# Designing a minibinder against a T9SS type A sorting domain

How do you grip a surface that mixes greasy side chains with exposed backbone and scattered charges? Hydrocarbon needs covering, yet any polar group stripped of water needs a new partner. That is the problem posed by our target, a T9SS type A sorting domain-containing protein from a Bacteroidota bacterium.

Here is the target: MYSIIDPEKTYDNANICLSQGILYRTQNNQISNSGFLIFPNPAYDNLHINFEIEDDQRATLLIQNGIGQVVQEEILMGSVKERIFNIQNLSNGVYTVKMRLNNEIIHQEKLVILR

And here is the starting binder, 94 residues long: HIKLYINVNKYYLGGKLMAILEMKLFRDGEEVYSSLEPVKNKKELEKMIDRFIKAIPMVVPDISKEKLEKIKEFKNKFLKEAENLSGTMILSLN

Predicted structure:
């Protein structure tokens, strides 16, 4: 019903995404930035976190495994804008990284650990 | 329904020109896996895309081998288009 794959379509309008095949988008725009970035993804040794909260705020970073257990917890201080965390103790797998501020999850990303 | 978005472009960040790779994987319209990170050159770009693709079966365990091969073909096409570390492409698979 909603097939959007058509590898035989031409690329005549490379500046616009077409819904019926391999699509090209040439719009050069700003990086989408929600104030929370994790990298690399996939990761294996260290996780870099860029975040932005008010300088006097404090947030909690949670890493949850596939069944929702918190396997790593870190404090994020608003006075810094990036942190690097060692994740060597976490096995290969799919994790969820959450940022909690004022008892609310304000950011969430899927993290893949692949060695 | 799998959609893979790849964007690489150069930006001024902190007064420095940097190439940034953005990849997003969607399943049935929902973003299930993404990455955004700096890339130094085209050789590193290929390695980073390869690592992202290698992880897809961990995130979408029921993905067919046929779809994975089409994703690999898409990677090769993207790398040809992104010779100057600039390009955006979307692949949509039924």
């Amino acid at each position: 019903m909603y097939s959007i794959i058509d590898p035989e379509k031409t690329y005549d309008n490379a500046n616009i995404c077409l819904s019926q095949g391999i699509l090209y988008r040439t719009q050069n725009n700003q990086i989408s930035n929600s104030g929370f970035l994790i990298f690399p993804n996939p990761a294996y040794d260290n996780l870099h976190i860029n975040f932005e909260i008010e300088d006097d705020q404090r947030a909690t970073l949670l890493i949850q495994n596939g069944i929702g257990q918190v396997v790593q917890e870190e404090i994020l201080m608003g006075s810094v804008k990036e942190r690097i965390f060692n994740i060597q103790n976490l096995s290969n797998g799919v994790y969820t990284v959450k940022m909690r501020l004022n008892n609310e999850i304000i950011h969430q990303e899927k993290l893949v650990i692949l060695r | 329904h799998i959609k893979l978005y790849i964007n690489v472009n150069k930006y001024y960040l902190g007064g420095k020109l940097m190439a940034i790779l953005e990849m997003k994987l969607f399943r049935d319209g929902e973003e299930v896996y993404s990455s955004l990170e700096p890339v130094k050159n085209k050789k590193e770009l290929e390695k980073m895309i390869d690592r992202f693709i290698k992880a897809i079966p961990m995130v979408v365990p029921d993905i067919s081998k046929e779809k994975l091969e089409k994703i690999k073909e898409f990677k090769n096409k993207f790398l040809k288009e992104a010779e100057n570390l600039s390009g955006t492409m979307i692949l949509s698979l039924n």

Nothing here is measured: every structure and every effect on binding is a computational prediction.

At the outset, the binder's third strand runs past target Phe39 to Pro42, with a backbone hydrogen bond from binder Ser34 to target Asn41. The binder's first helix lies against target Val112 and Leu114. Each variant is built from the best design so far, which we call the working design.

## F52S

Computed against the working design, F52S is negative for binding. Binder Phe52, in the first helix, only grazes target Asn41 and Pro42, yet with serine the complex has no reliable pose. Perhaps the ring supports the helix itself. We keep phenylalanine.

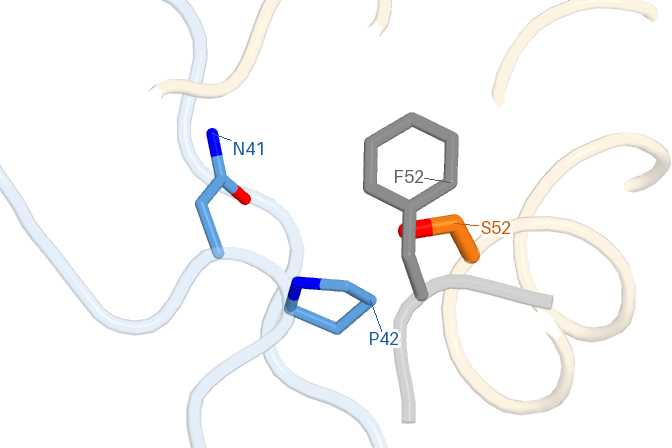
F52S near target Asn41 and Pro42, with the old side chain gray, the new one orange and target residues blue. Here and below, any dashes link polar atoms that lie close in one sampled model; the text counts only contacts that most of the models share.

## I90W

In this binder, I90W leaves predicted binding about the same. Ile90, on the binder's fourth strand, rests against target Cys17; the pose shifts and tryptophan meets target Pro7 instead. One nonpolar contact seems to replace another, and isoleucine stays.

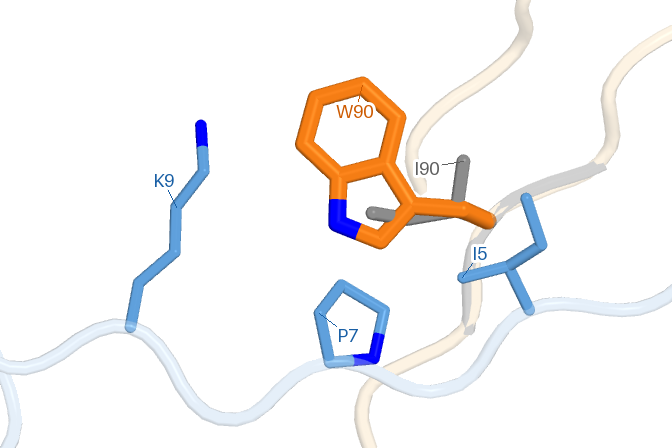
I90W with target Ile5, Pro7 and Lys9, the old binder laid onto the new pose.

## M58R

Built from the working design, the M58R variant is predicted to be a far weaker binder. Met58, in the binder's helix, covers target Gly93, Val112 and Leu114, and with arginine no dependable pose emerges. This nonpolar patch probably cannot compensate for burying a charge, so we keep methionine.

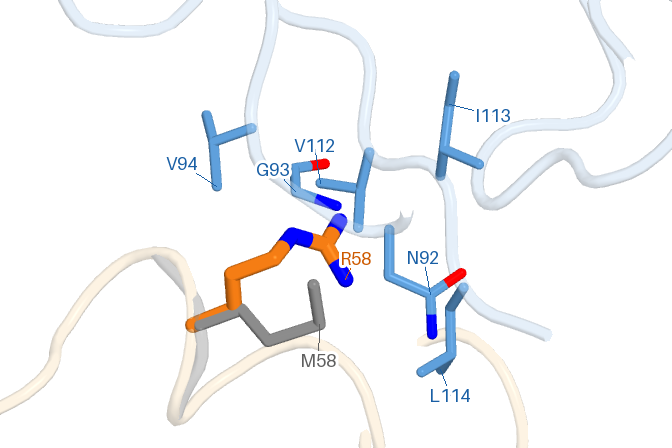
M58R laid onto the earlier design's pose, with target residues including Gly93, Val112 and Leu114.

## K54D

Should we make K54D, recognition of the target is expected to continue much as before. The binder's helical Lys54 leans on target Leu114, which the shorter aspartate hardly reaches. The pose shifts and binder Ala55 settles against target Val112, possibly making up the difference. Lysine stays.

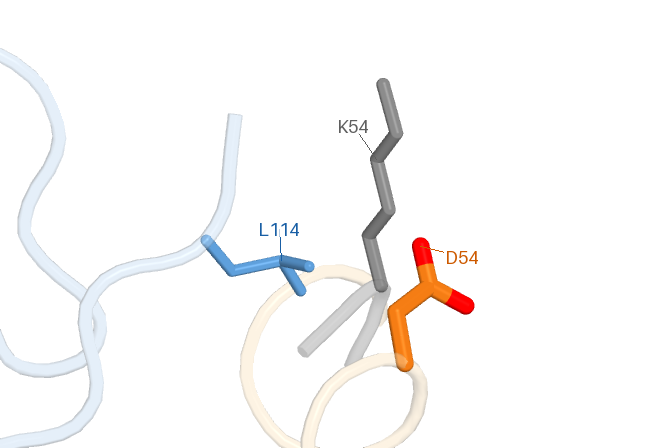
K54D beside target Leu114.

## A55K

If A55K is introduced, predicted binding weakens sharply. Ala55, on the same binder helix, lightly brushes target Pro42, Val112 and Leu114, while the lysine variant has no trustworthy pose. Size, charge or both could be responsible, and we leave it behind.

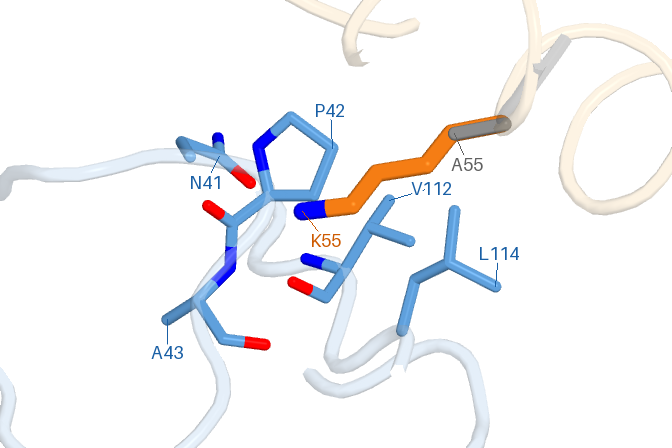
A55K laid onto the earlier design's pose, with target residues including Pro42, Val112 and Leu114.

## L93I

Adding L93I should make modelled binding little different. Leu93, on the binder's fourth strand, has no lasting target contact, and isoleucine just skims target Met1 in a shifted pose. So mild a substitution at the margin offers little, and leucine stays.

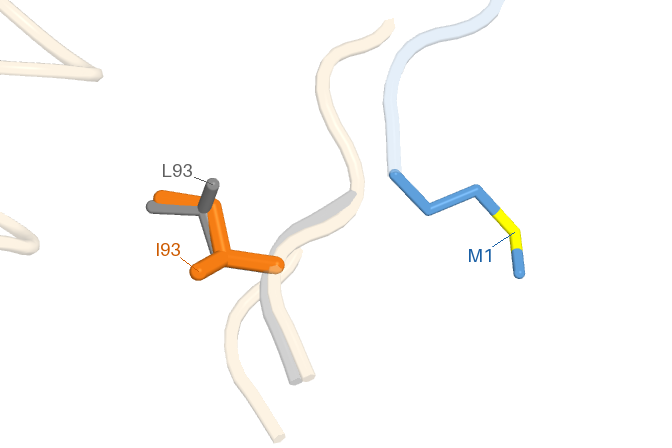
L93I near target Met1, the old binder laid onto the new pose.

## A55F

The computed effect of A55F is strongly negative for binding. Where binder Ala55 fits beside target Pro42, Val112 and Leu114, phenylalanine leaves no credible pose. Since the ring is uncharged, the problem it shares with lysine is probably bulk. We keep alanine.

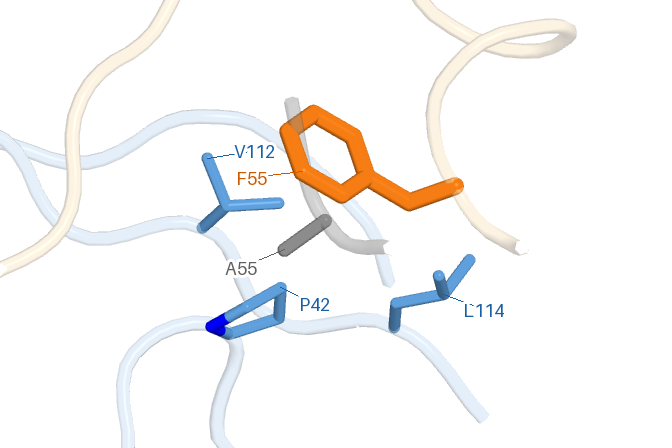
A55F with target Pro42, Val112 and Leu114.

## S35N

In this binder, S35N greatly boosts predicted binding. Ser35, on the binder's third strand, simply rests against target Asn41. Asparagine keeps that contact and adds a hydrogen bond to the Asn41 backbone, plausibly because its amide reaches farther than a hydroxyl. The pose shifts too, bringing binder Tyr33 against target Lys110 and binder Phe52 against target Pro42. This becomes the working design.

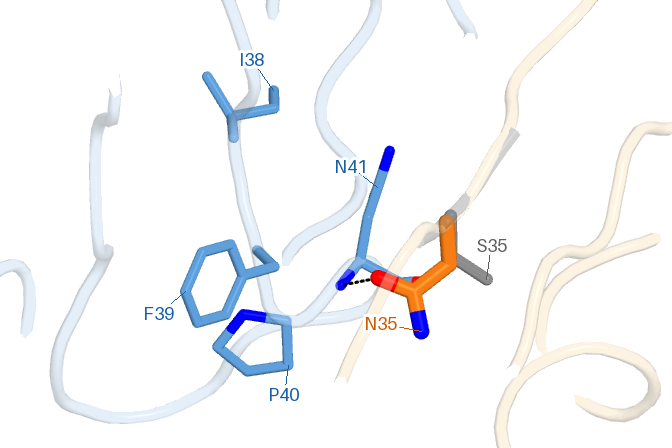
S35N with target Ile38, Phe39, Pro40 and Asn41, the old binder laid onto the new pose.

## G14K

Built on that design, the G14K variant is predicted to be the stronger binder. Neither glycine nor lysine at this binder loop position touches the target consistently, so the effect looks indirect. In the shifted pose, the binder's second strand engages: Ile20 meets target Leu23, while Glu22 meets target Ile16 and forms a salt bridge with target Arg25. We carry G14K forward alongside S35N.

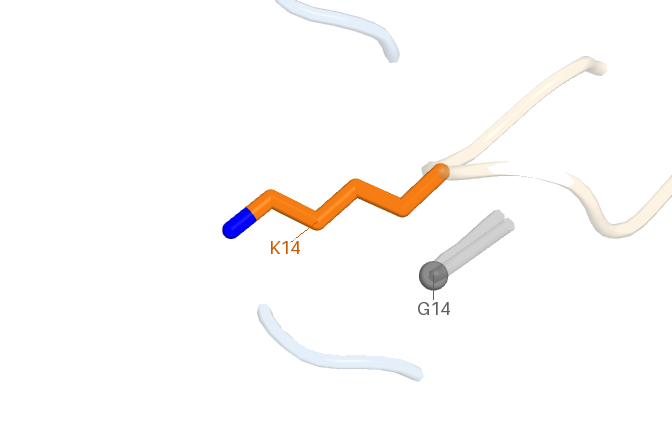
G14K, the old binder laid onto the new pose, with no target residue close enough to draw.

## E37I

Should E37I be made, predicted recognition stays about level. On the binder's third strand, glutamate and isoleucine both lie against target Phe39 and Pro40, suggesting that either supplies enough hydrocarbon. Meanwhile, target Arg25 swaps its salt-bridge partner from binder Glu22 to binder Glu31. We retain Glu37.

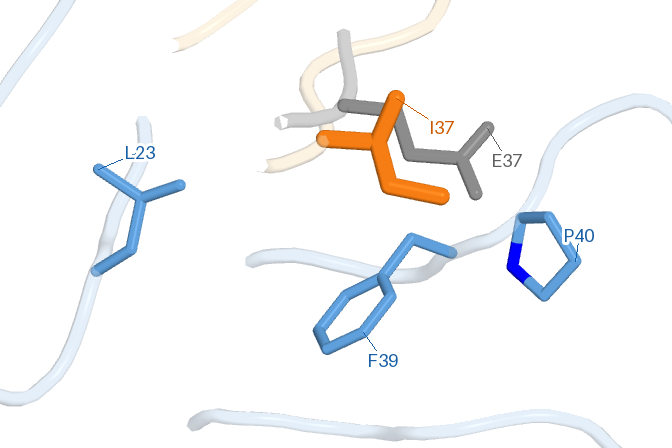
E37I with target Leu23, Phe39 and Pro40.

## E22Q

If we introduce E22Q, binding is predicted to weaken. Glutamine has nearly the shape of binder Glu22 but no charge, and both the salt bridge to target Arg25 and the contact with target Ile16 disappear. As the pose shifts, binder Ile20 leaves target Leu23 and binder Tyr33 leaves target Lys110. An unfavorable approach of binder Lys24 to Arg25 also goes, apparently without compensating. The negative charge seems to anchor this region, so we keep it.

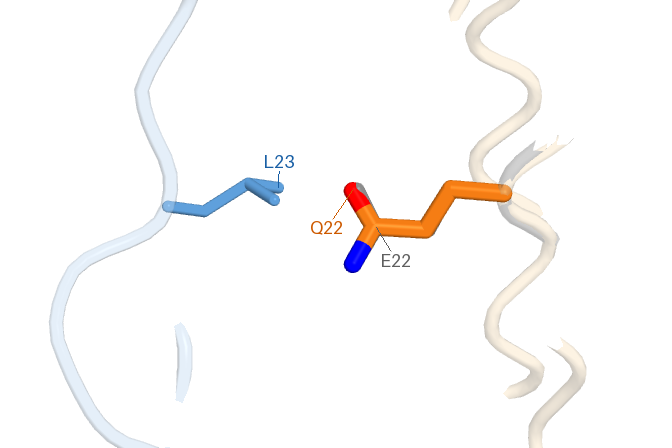
E22Q with target Leu23, the old binder laid onto the new pose.

## N7T

Adding N7T should make no real difference to computed binding. Neither side chain at this position on the binder's first strand holds a target contact. Binder Tyr11 picks up target Ile16, without evident benefit, and asparagine stays.

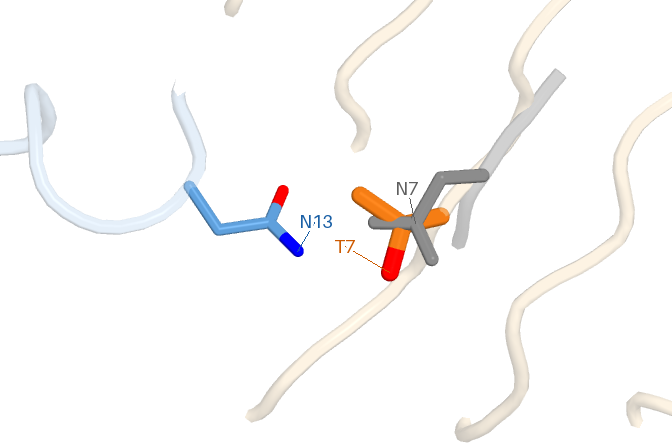
N7T near target Asn13.

## A55V

Computed against the working design, A55V is strongly negative for binding. Binder Ala55 now sits against target Pro42, and valine adds target Val112. But the pose shifts. Binder Tyr33 gains hydrogen bonds to target Asn41, and binder Arg51 reaches Pro42, while binder Glu22 loses target Ile16 and binder Ser34 loses a hydrogen bond to target Arg25. Even modest extra bulk appears to disturb how the binder seats, so alanine remains.

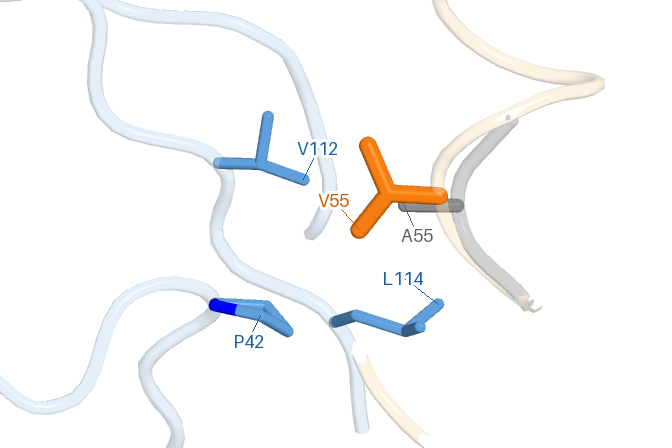
A55V with target Pro42, Val112 and Leu114, the old binder laid onto the new pose.

## F52Q

In this binder, F52Q greatly reduces predicted binding. Locally it looks attractive: where binder Phe52 makes only light contact, glutamine hydrogen-bonds to the backbone of target Asn41 and lies against target Pro42. However, the pose shifts, and binder Ile20 and Glu22 lose their hold on target Leu23, Ile16 and Arg25. Together with serine, this suggests that the hydrophobic ring helps position the binder. Phenylalanine stays.

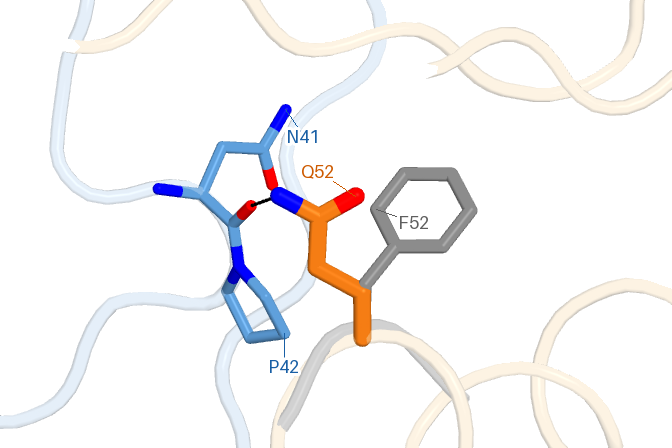
F52Q with target Asn41 and Pro42, the old binder laid onto the new pose.

## Y12K

The Y12K variant, built from the working design, is predicted to be neither stronger nor weaker. Neither tyrosine nor lysine here on the binder's first strand stays in touch with the target, which may explain the tolerance. We keep tyrosine.

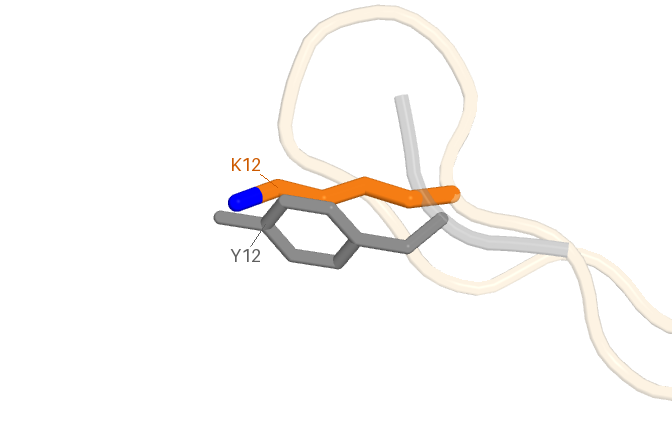
Y12K, the old binder laid onto the new pose, with no target residue close enough to draw.

## E22D

Should we make E22D, recognition of the target is expected to improve. Aspartate at binder position 22 keeps the salt bridge to target Arg25 but gives up target Ile16, and binder Ser34 loses its hydrogen bond to Arg25. In exchange, binder Lys14 forms a salt bridge with target Glu82, while binder Lys24 hydrogen-bonds to the backbone of target Asn13 and rests on target Ala14. The shorter acid may let these neighbors settle closer. We adopt it.

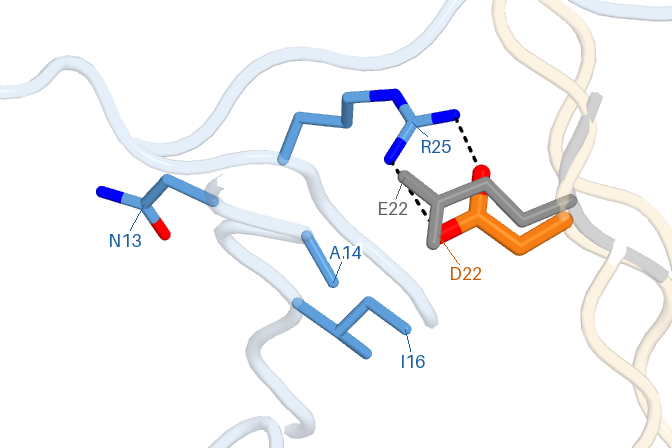
E22D with target Asn13, Ala14, Ile16 and Arg25.

## G14K/E22D/S35N

The best design overall carries G14K/E22D/S35N. It is predicted to bind far better than the starting binder, with a confidently modelled interface.

Its sequence is: HIKLYINVNKYYLKGKLMAILDMKLFRDGEEVYSNLEPVKNKKELEKMIDRFIKAIPMVVPDISKEKLEKIKEFKNKFLKEAENLSGTMILSLN

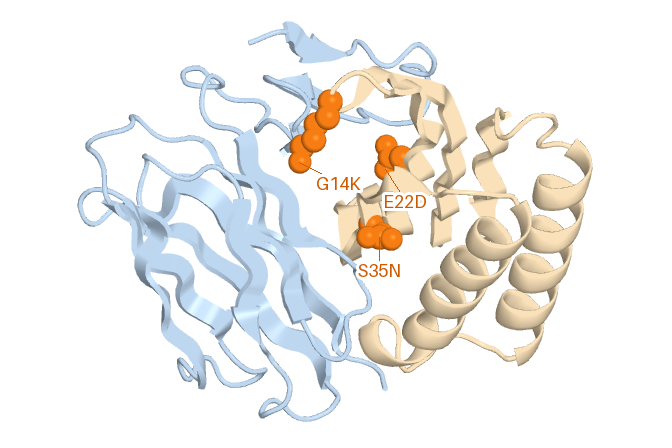
The whole final complex, target pale blue and binder pale orange, with the G14K/E22D/S35N side chains as orange spheres.

So what does this target want? Along the binder's third strand, the predictions favor backbone pairing from Ser34 and an asparagine at position 35, both engaging target Asn41. Binder Tyr33 and Leu36, never varied, supply packing on either side, while position 37 accepts glutamate or isoleucine against target Phe39 and Pro40.

In the binder's helix, they favor the aromatic Phe52, the tiny Ala55 against target Pro42, and the nonpolar Met58 over target Gly93, Val112 and Leu114. On the second strand, they favor an acid at position 22, preferably aspartate, facing target Arg25. Lysine is preferred to glycine at binder position 14, where it ultimately pairs with target Glu82. The substitutions tried at binder positions 7, 12, 54, 90 and 93 matter little.

The predictions argue against enlarging binder Ala55, putting a polar side chain at 52, placing arginine at 58 or neutralizing 22. And they favor a new contact only when the rest of the interface holds together around it.